The starting design was a nanobody (VHH) modelled against a mostly helical patch of the bacterial small ribosomal subunit protein bS20.

Target sequence: MANHKSAEKRNRQAQASRLRNKMNKTKMKTIIRKLDEAVVAGTADVAQDVLKEATSVIAKTASKGTIHKRNASRKISRLAKRVNKMTTAA

Starting nanobody: QLQLVESGGGLVQAGGSLRLSCTASGSAYMMGWFRQGPGKEREFVAYIFIRDGSTYYADSVKGRFTISRDNAKNTLYLQMNSLKSEDTAVYYCAADVLIGGPWYRVWGKGTRVTVSS

All structures, and all verdicts on whether a mutation strengthened binding, weakened it or left it alone, came from computation rather than measurement. Numbering is sequential along each chain, not by an antibody scheme, and residues belong to the nanobody unless marked as the target's.

F44, Y47, F49 and Y56 covered the surface around target V46 and V50, while D96 and W103 lay against target A41. D52, S54 and Y56 made polar contacts with target K34, and M30 and R51 met target E37. This design was the first incumbent, the best so far, on which each variant was built until one surpassed it.

## Variant 1: F49D, R51N, D96A

F49 had rested on target K34, V46 and V50, R51 had paired with target E37, and D96 had touched target A41. Predicted affinity was lower, and no reliable pose emerged. A carboxylate probably suited the valines poorly, though the mutations' effects could not be separated.

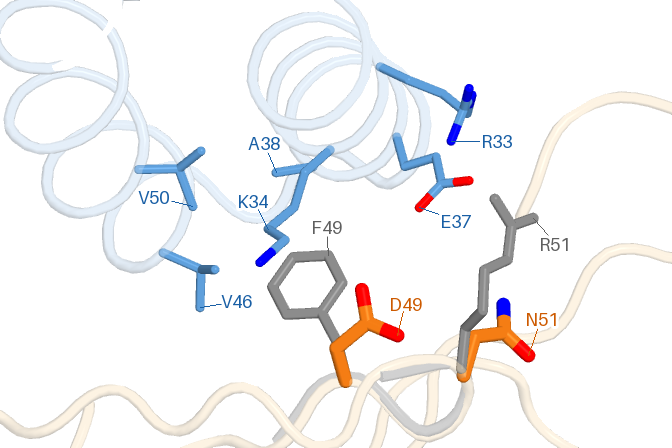
F49D and R51N overlaid on the earlier pose near target K34, E37 and V46, with old side chains gray, new ones orange and target residues blue. These views use one predicted model apiece and draw its polar contacts as dashes; a bond that most other predictions lack is treated as absent in the text.

## Variant 2: Y47L, D52R

Y47 had lain against target T43 and V46, and D52 had formed a salt bridge with target K34. The variant scored below the incumbent and could not be placed with confidence. Either losing the ring or setting arginine beside a lysine could have been responsible.

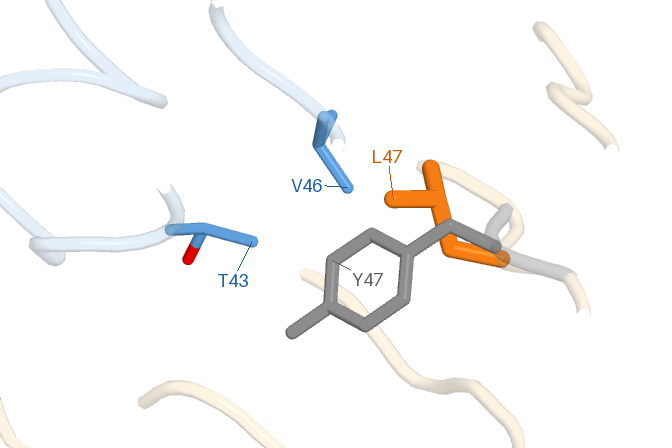
Y47L overlaid on the earlier pose beside target T43 and V46.

## Variant 3: Y47L, S54D, Y56W

Besides changing Y47 at target T43 and V46, this variant replaced S54 and Y56, both hydrogen-bonded to target K34. The combination was expected to reduce affinity. Its pose was uncertain, but tryptophan lacks the hydroxyl that probably let Y56 link target K34 and E53.

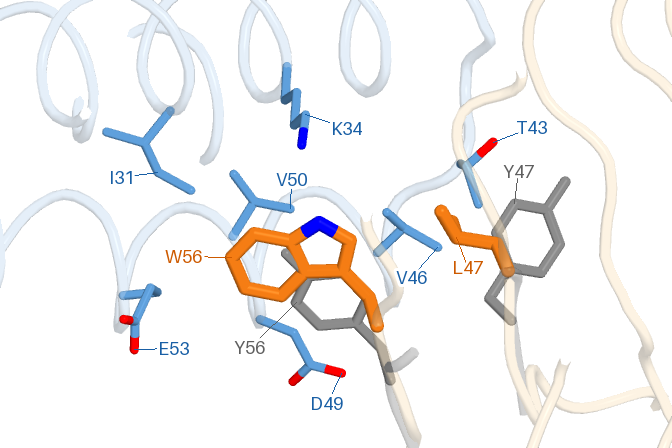
Y56W and Y47L near target K34, T43, V46 and E53.

## Variant 4: Y47N, F49M, D52G

Y47 and F49 had shared target V46, while D52 had paired with target K34. The result was a predicted loss, with no dependable binding mode. Giving up both rings and the charge plausibly left too little to hold this patch.

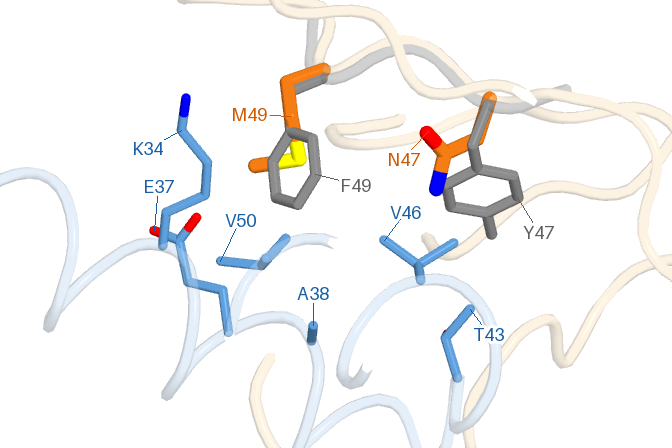
F49M and Y47N superimposed on the earlier pose around target K34, T43 and V46.

## Variant 5: R105K

R105 had made a hydrogen bond to target T43, a loop residue. With lysine, predicted affinity was higher, and this variant became the incumbent. K105 kept the positive charge but only grazed target A41 and T43, so the contacts did not explain the gain.

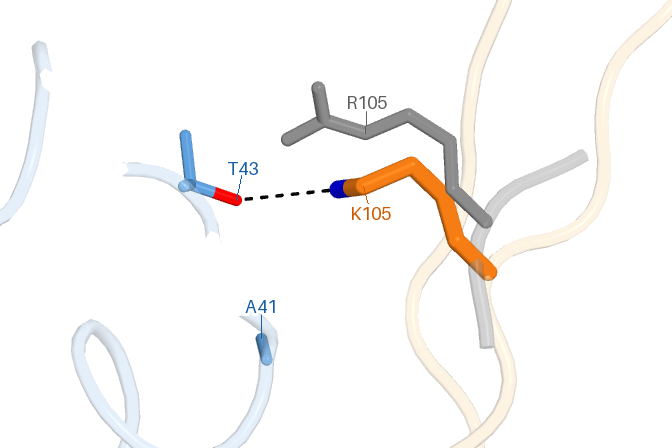
R105K beside target A41 and T43.

## Variant 6: W103I

In the new incumbent, W103 leaned on target E37 and V40. Isoleucine left predicted affinity about the same and was not adopted. I103 settled against target V40 and A41, suggesting that a smaller hydrophobic side chain could serve these small nonpolar residues.

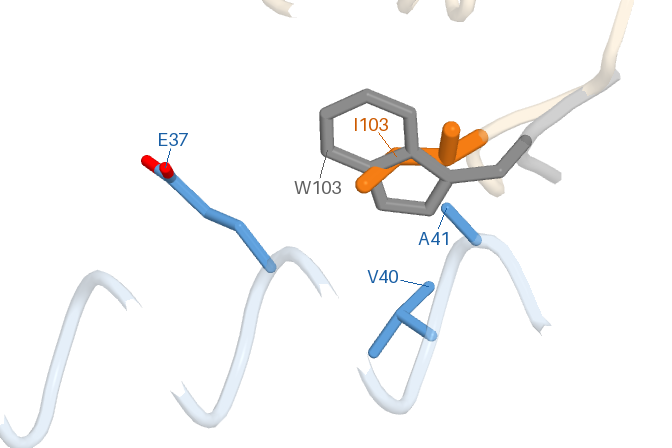
W103I among target E37, V40 and A41.

## Variant 7: Y47N, R51T

Y47 had covered target T43 and V46, and R51 had sat near the similarly charged target R33. The variant scored far below the incumbent, and its placement was unresolved. Any relief of repulsion was apparently outweighed, perhaps by losing the tyrosine's packing.

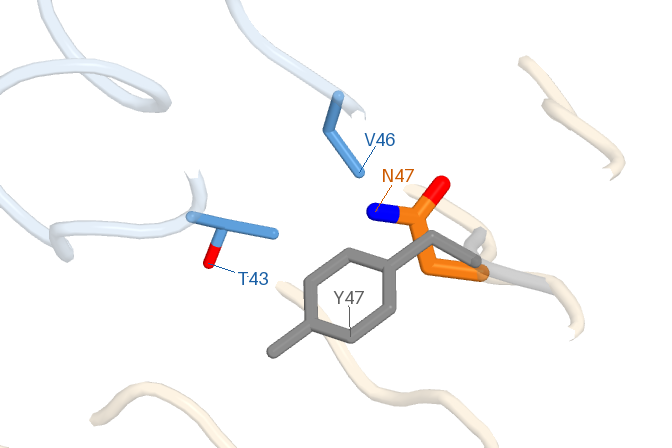
Y47N laid onto the earlier pose at target T43 and V46.

## Variant 8: M30R

M30 had rested against target E37. This single mutation was expected to reduce affinity sharply, and it gave no trustworthy pose. Although arginine can pair with glutamate, its bulky charged tip may not have fitted where methionine lay.

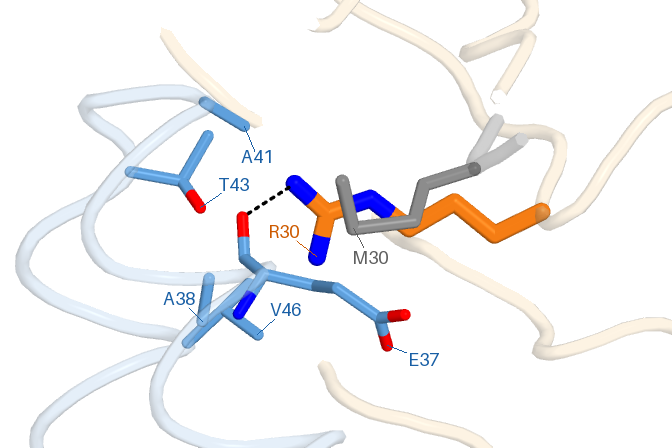
M30R near target E37, A38 and A41.

## Variant 9: F49R

The incumbent's F49 lay across target K34 and V46. Arginine brought a large predicted loss. No clear pose remained, but a positive charge would plausibly be unwelcome between a lysine and a nonpolar valine.

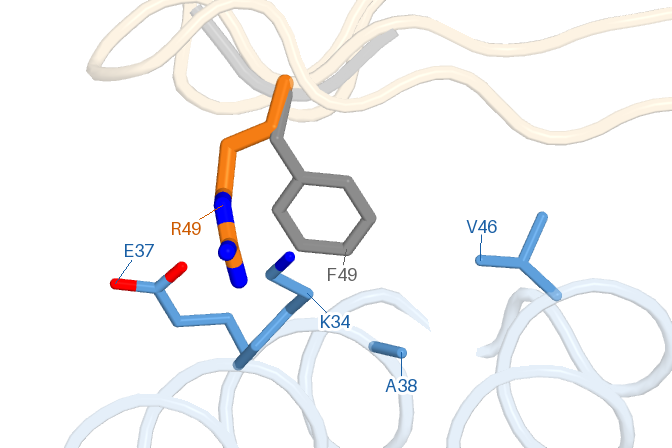
F49R overlaid on the earlier pose near target K34 and V46.

## Variant 10: F49R, S54A, Y56Q

F49, S54 and Y56 had all contacted target K34, with Y56 also reaching target V46, D49, V50 and E53. Predicted affinity was far lower, and the binding mode was undefined. F49R had been damaging alone, so this said little about the other mutations.

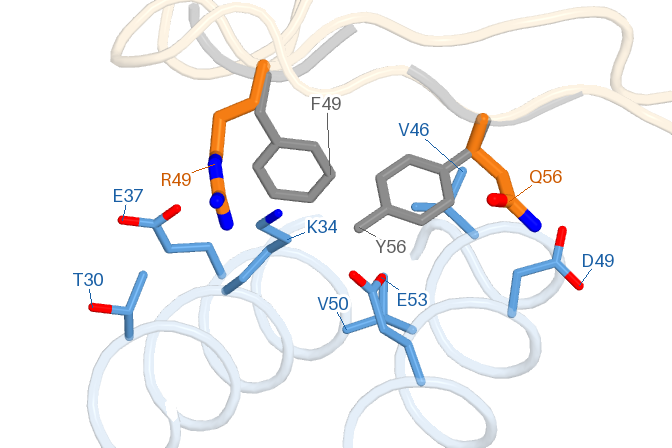
Y56Q and F49R superimposed on the earlier pose near target K34, V46, V50 and E53.

## Variant 11: Y29K, F49Y

Y29 had made no steady contact, while F49 had lain on target K34 and V46. The pair was expected to enhance affinity and joined R105K in the incumbent. Y49 hydrogen-bonded to the backbone of target K34 and packed against target K34 and E37, whereas K29 merely brushed target E37. The added hydrogen bond may have contributed, but neither mutation was tested alone.

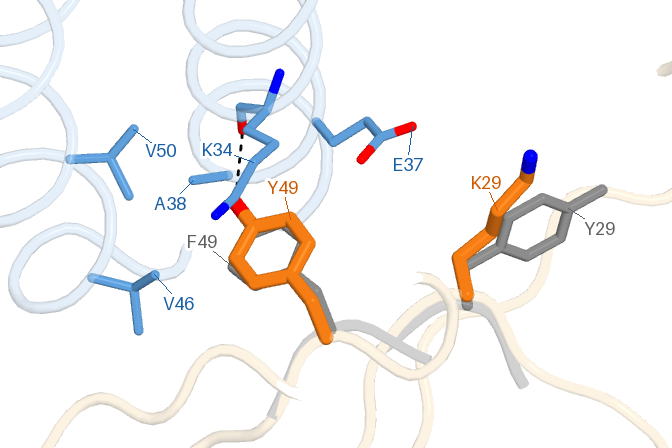
F49Y and Y29K near target K34, E37 and V46.

## Variant 12: M30N, D52E

M30 had touched target E37, and D52 had paired with target K34. The variant scored about level with the incumbent, which was retained. N30 hydrogen-bonded to target E37, while the longer E52 reached target T30 and formed a salt bridge with target R33. The exchanged interactions may have been of similar worth.

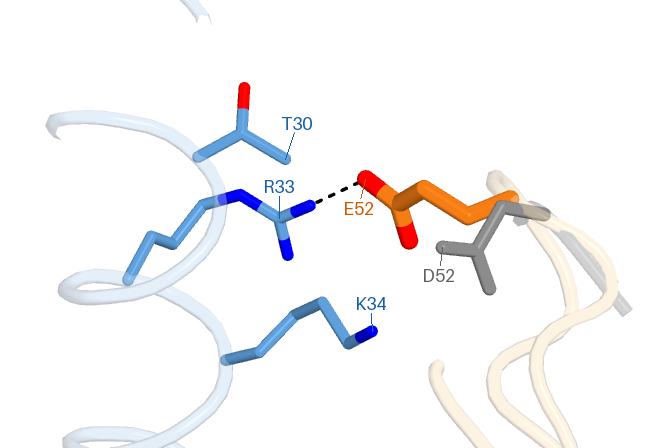
D52E beside target T30, R33 and K34.

## Variant 13: Y49F, Y56K, D96Y

Y49 had bonded to the backbone of target K34, Y56 had linked target K34 and E53, and D96 had touched target A41. Together the mutations were expected to hurt badly, leaving no reliable pose. One possible cause was trading the broad ring of Y56 for a positive charge near target K34.

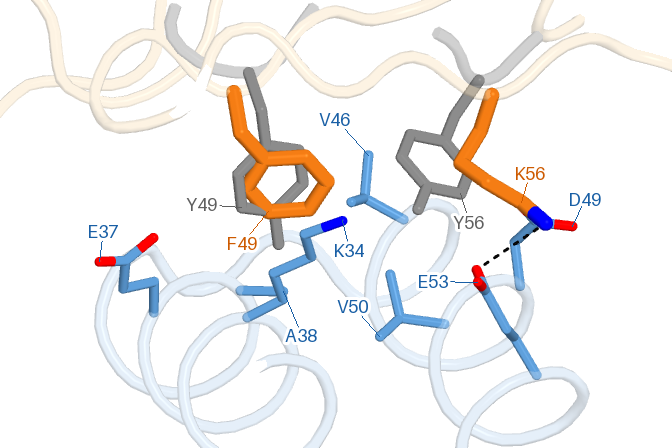
Y56K and Y49F around target K34, D49, V50 and E53.

## Variant 14: D52Y, Y56Q, W103Y

D52 and Y56 had both engaged target K34, and W103 had covered target E37, V40 and A41. A large predicted loss followed, and the nanobody's position was uncertain. Removing both the acid and the ring at 56 probably disrupted the network around that lysine.

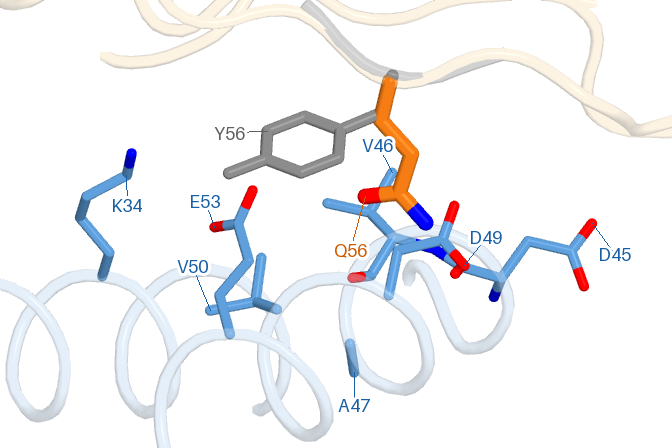
Y56Q laid onto the earlier pose near target K34, D49, V50 and E53.

## Variant 15: Y49F, D52E, W103I

Y49 had contacted target K34 and E37, D52 had paired with target K34, and W103 had spanned target E37, V40 and A41. The combination gave a predicted gain and became the incumbent.

F49 lay on target K34, V46 and V50, and I103 on target E37 and A41. E52 bridged to target R33 while packing against target T30 and K34, and K105 gained a hydrogen bond to target T43. The hydroxyl at 49 was evidently dispensable. Since W103I and D52E had each appeared in a neutral variant, the benefit may have depended on context.

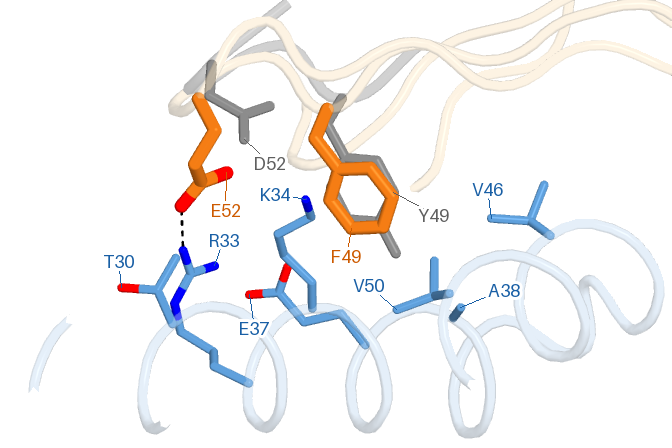
Y49F and D52E among target T30, R33, K34, V46 and V50.

## Variant 16: Y47V, F49Y

Y47 had rested on target T43 and V46, and F49 on target K34, V46 and V50. The variant scored far below the incumbent and had no convincing pose. Because tyrosine at 49 had been tolerated before, the likelier cause was valine, much shorter than the side chain it replaced.

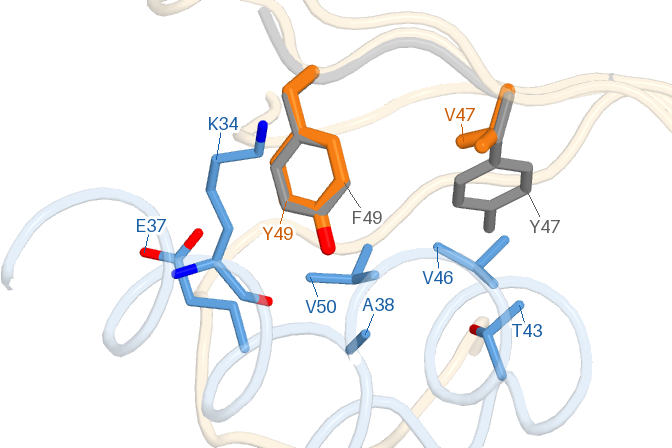
F49Y and Y47V overlaid on the earlier pose near target K34, T43 and V46.

## Variant 17: K29T, D96H, I103Y

K29 had skimmed target E37, D96 had touched target A41, and I103 had met both. Predicted affinity was much lower. Yet T29 packed against target E37, H96 against target A41, and Y103 against target V40 and A41. K105 lost its hydrogen bond to target T43, but the contacts hardly explained so large a drop.

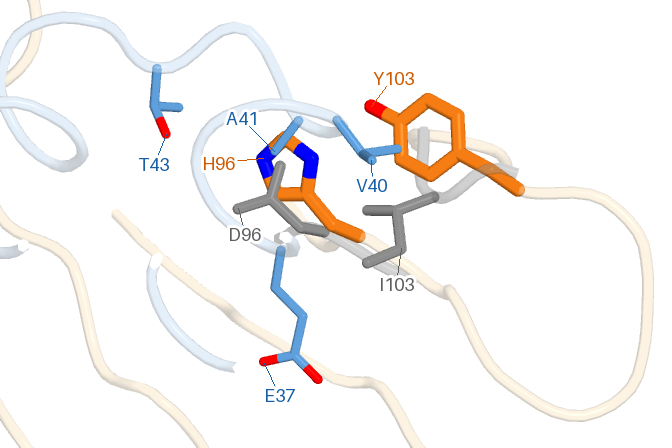
I103Y and D96H near target V40, A41 and T43.

## Variant 18: M30Y, I103W

M30 had nestled against target E37 and A38, and I103 against target E37 and A41. The pair was expected to reduce affinity greatly, and no pose could be trusted. Earlier incumbents had carried W103, which pointed to the rigid, bulky tyrosine at 30 as the probable misfit.

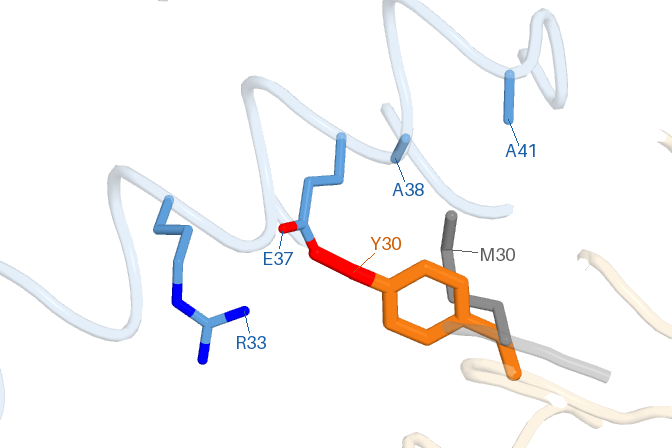
M30Y beside target E37, A38 and A41.

## Variant 19: K29R

K29 had made only glancing contact with target E37. Predicted affinity was essentially unchanged, and the incumbent stayed. R29 formed a salt bridge with target E37 but also approached target R33, so attraction and repulsion may have cancelled.

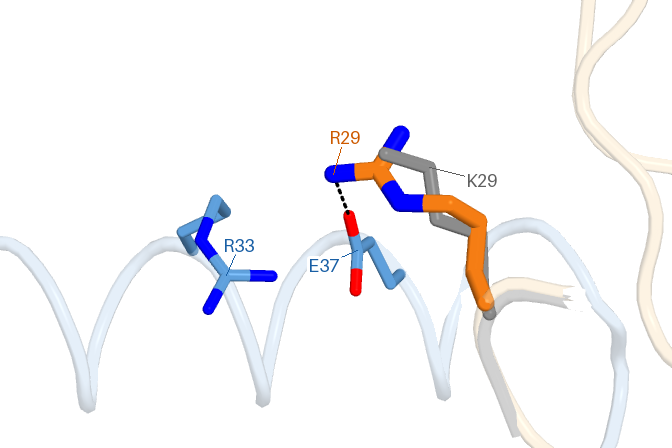
K29R near target R33 and E37.

## The final design

Variant 15 was the best overall, carrying Y29K, D52E, W103I and R105K, with phenylalanine restored at 49. Its predicted affinity was far higher than the starting design's, although the modelled interface was only moderately confident.

Final nanobody: QLQLVESGGGLVQAGGSLRLSCTASGSAKMMGWFRQGPGKEREFVAYIFIREGSTYYADSVKGRFTISRDNAKNTLYLQMNSLKSEDTAVYYCAADVLIGGPIYKVWGKGTRVTVSS

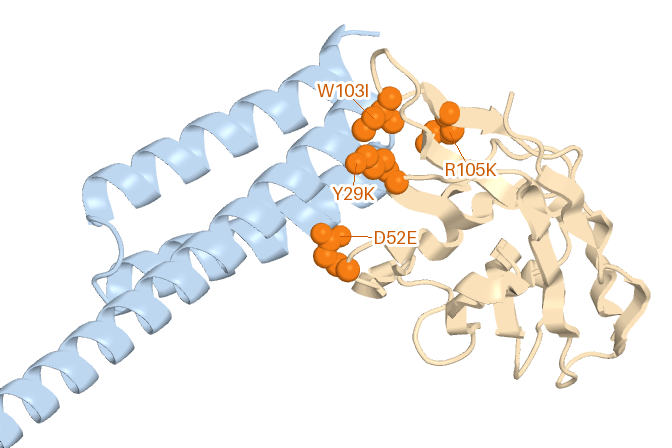
The final complex, with the target pale blue, the nanobody pale orange and side chains that differ from the start as orange spheres.

## What this target wants

The predictions favored aromatic side chains over the surface around target V46 and V50: tyrosine at 47, phenylalanine or tyrosine at 49, and tyrosine at 56, which also hydrogen-bonded to target K34 and E53. Positions 47 and 56 were only changed alongside others, so their importance was inferred, and the contribution of F44 went untested.

Around that core, the favored designs had an acid at 52 facing target R33 or K34, serine at 54 bonding to target K34, and methionine at 30 against target E37, where asparagine also seemed tolerable. Near target A41 and T43, they kept D96 and a hydrophobic residue at 103, and lysine scored above arginine at 105.

The predictions argued most directly against arginine at 30 or 49. Combinations that put tyrosine at 30, removed the acid at 52, or replaced Y47 or Y56 also fared poorly. An added salt bridge did not guarantee a predicted gain when a like charge lay close by.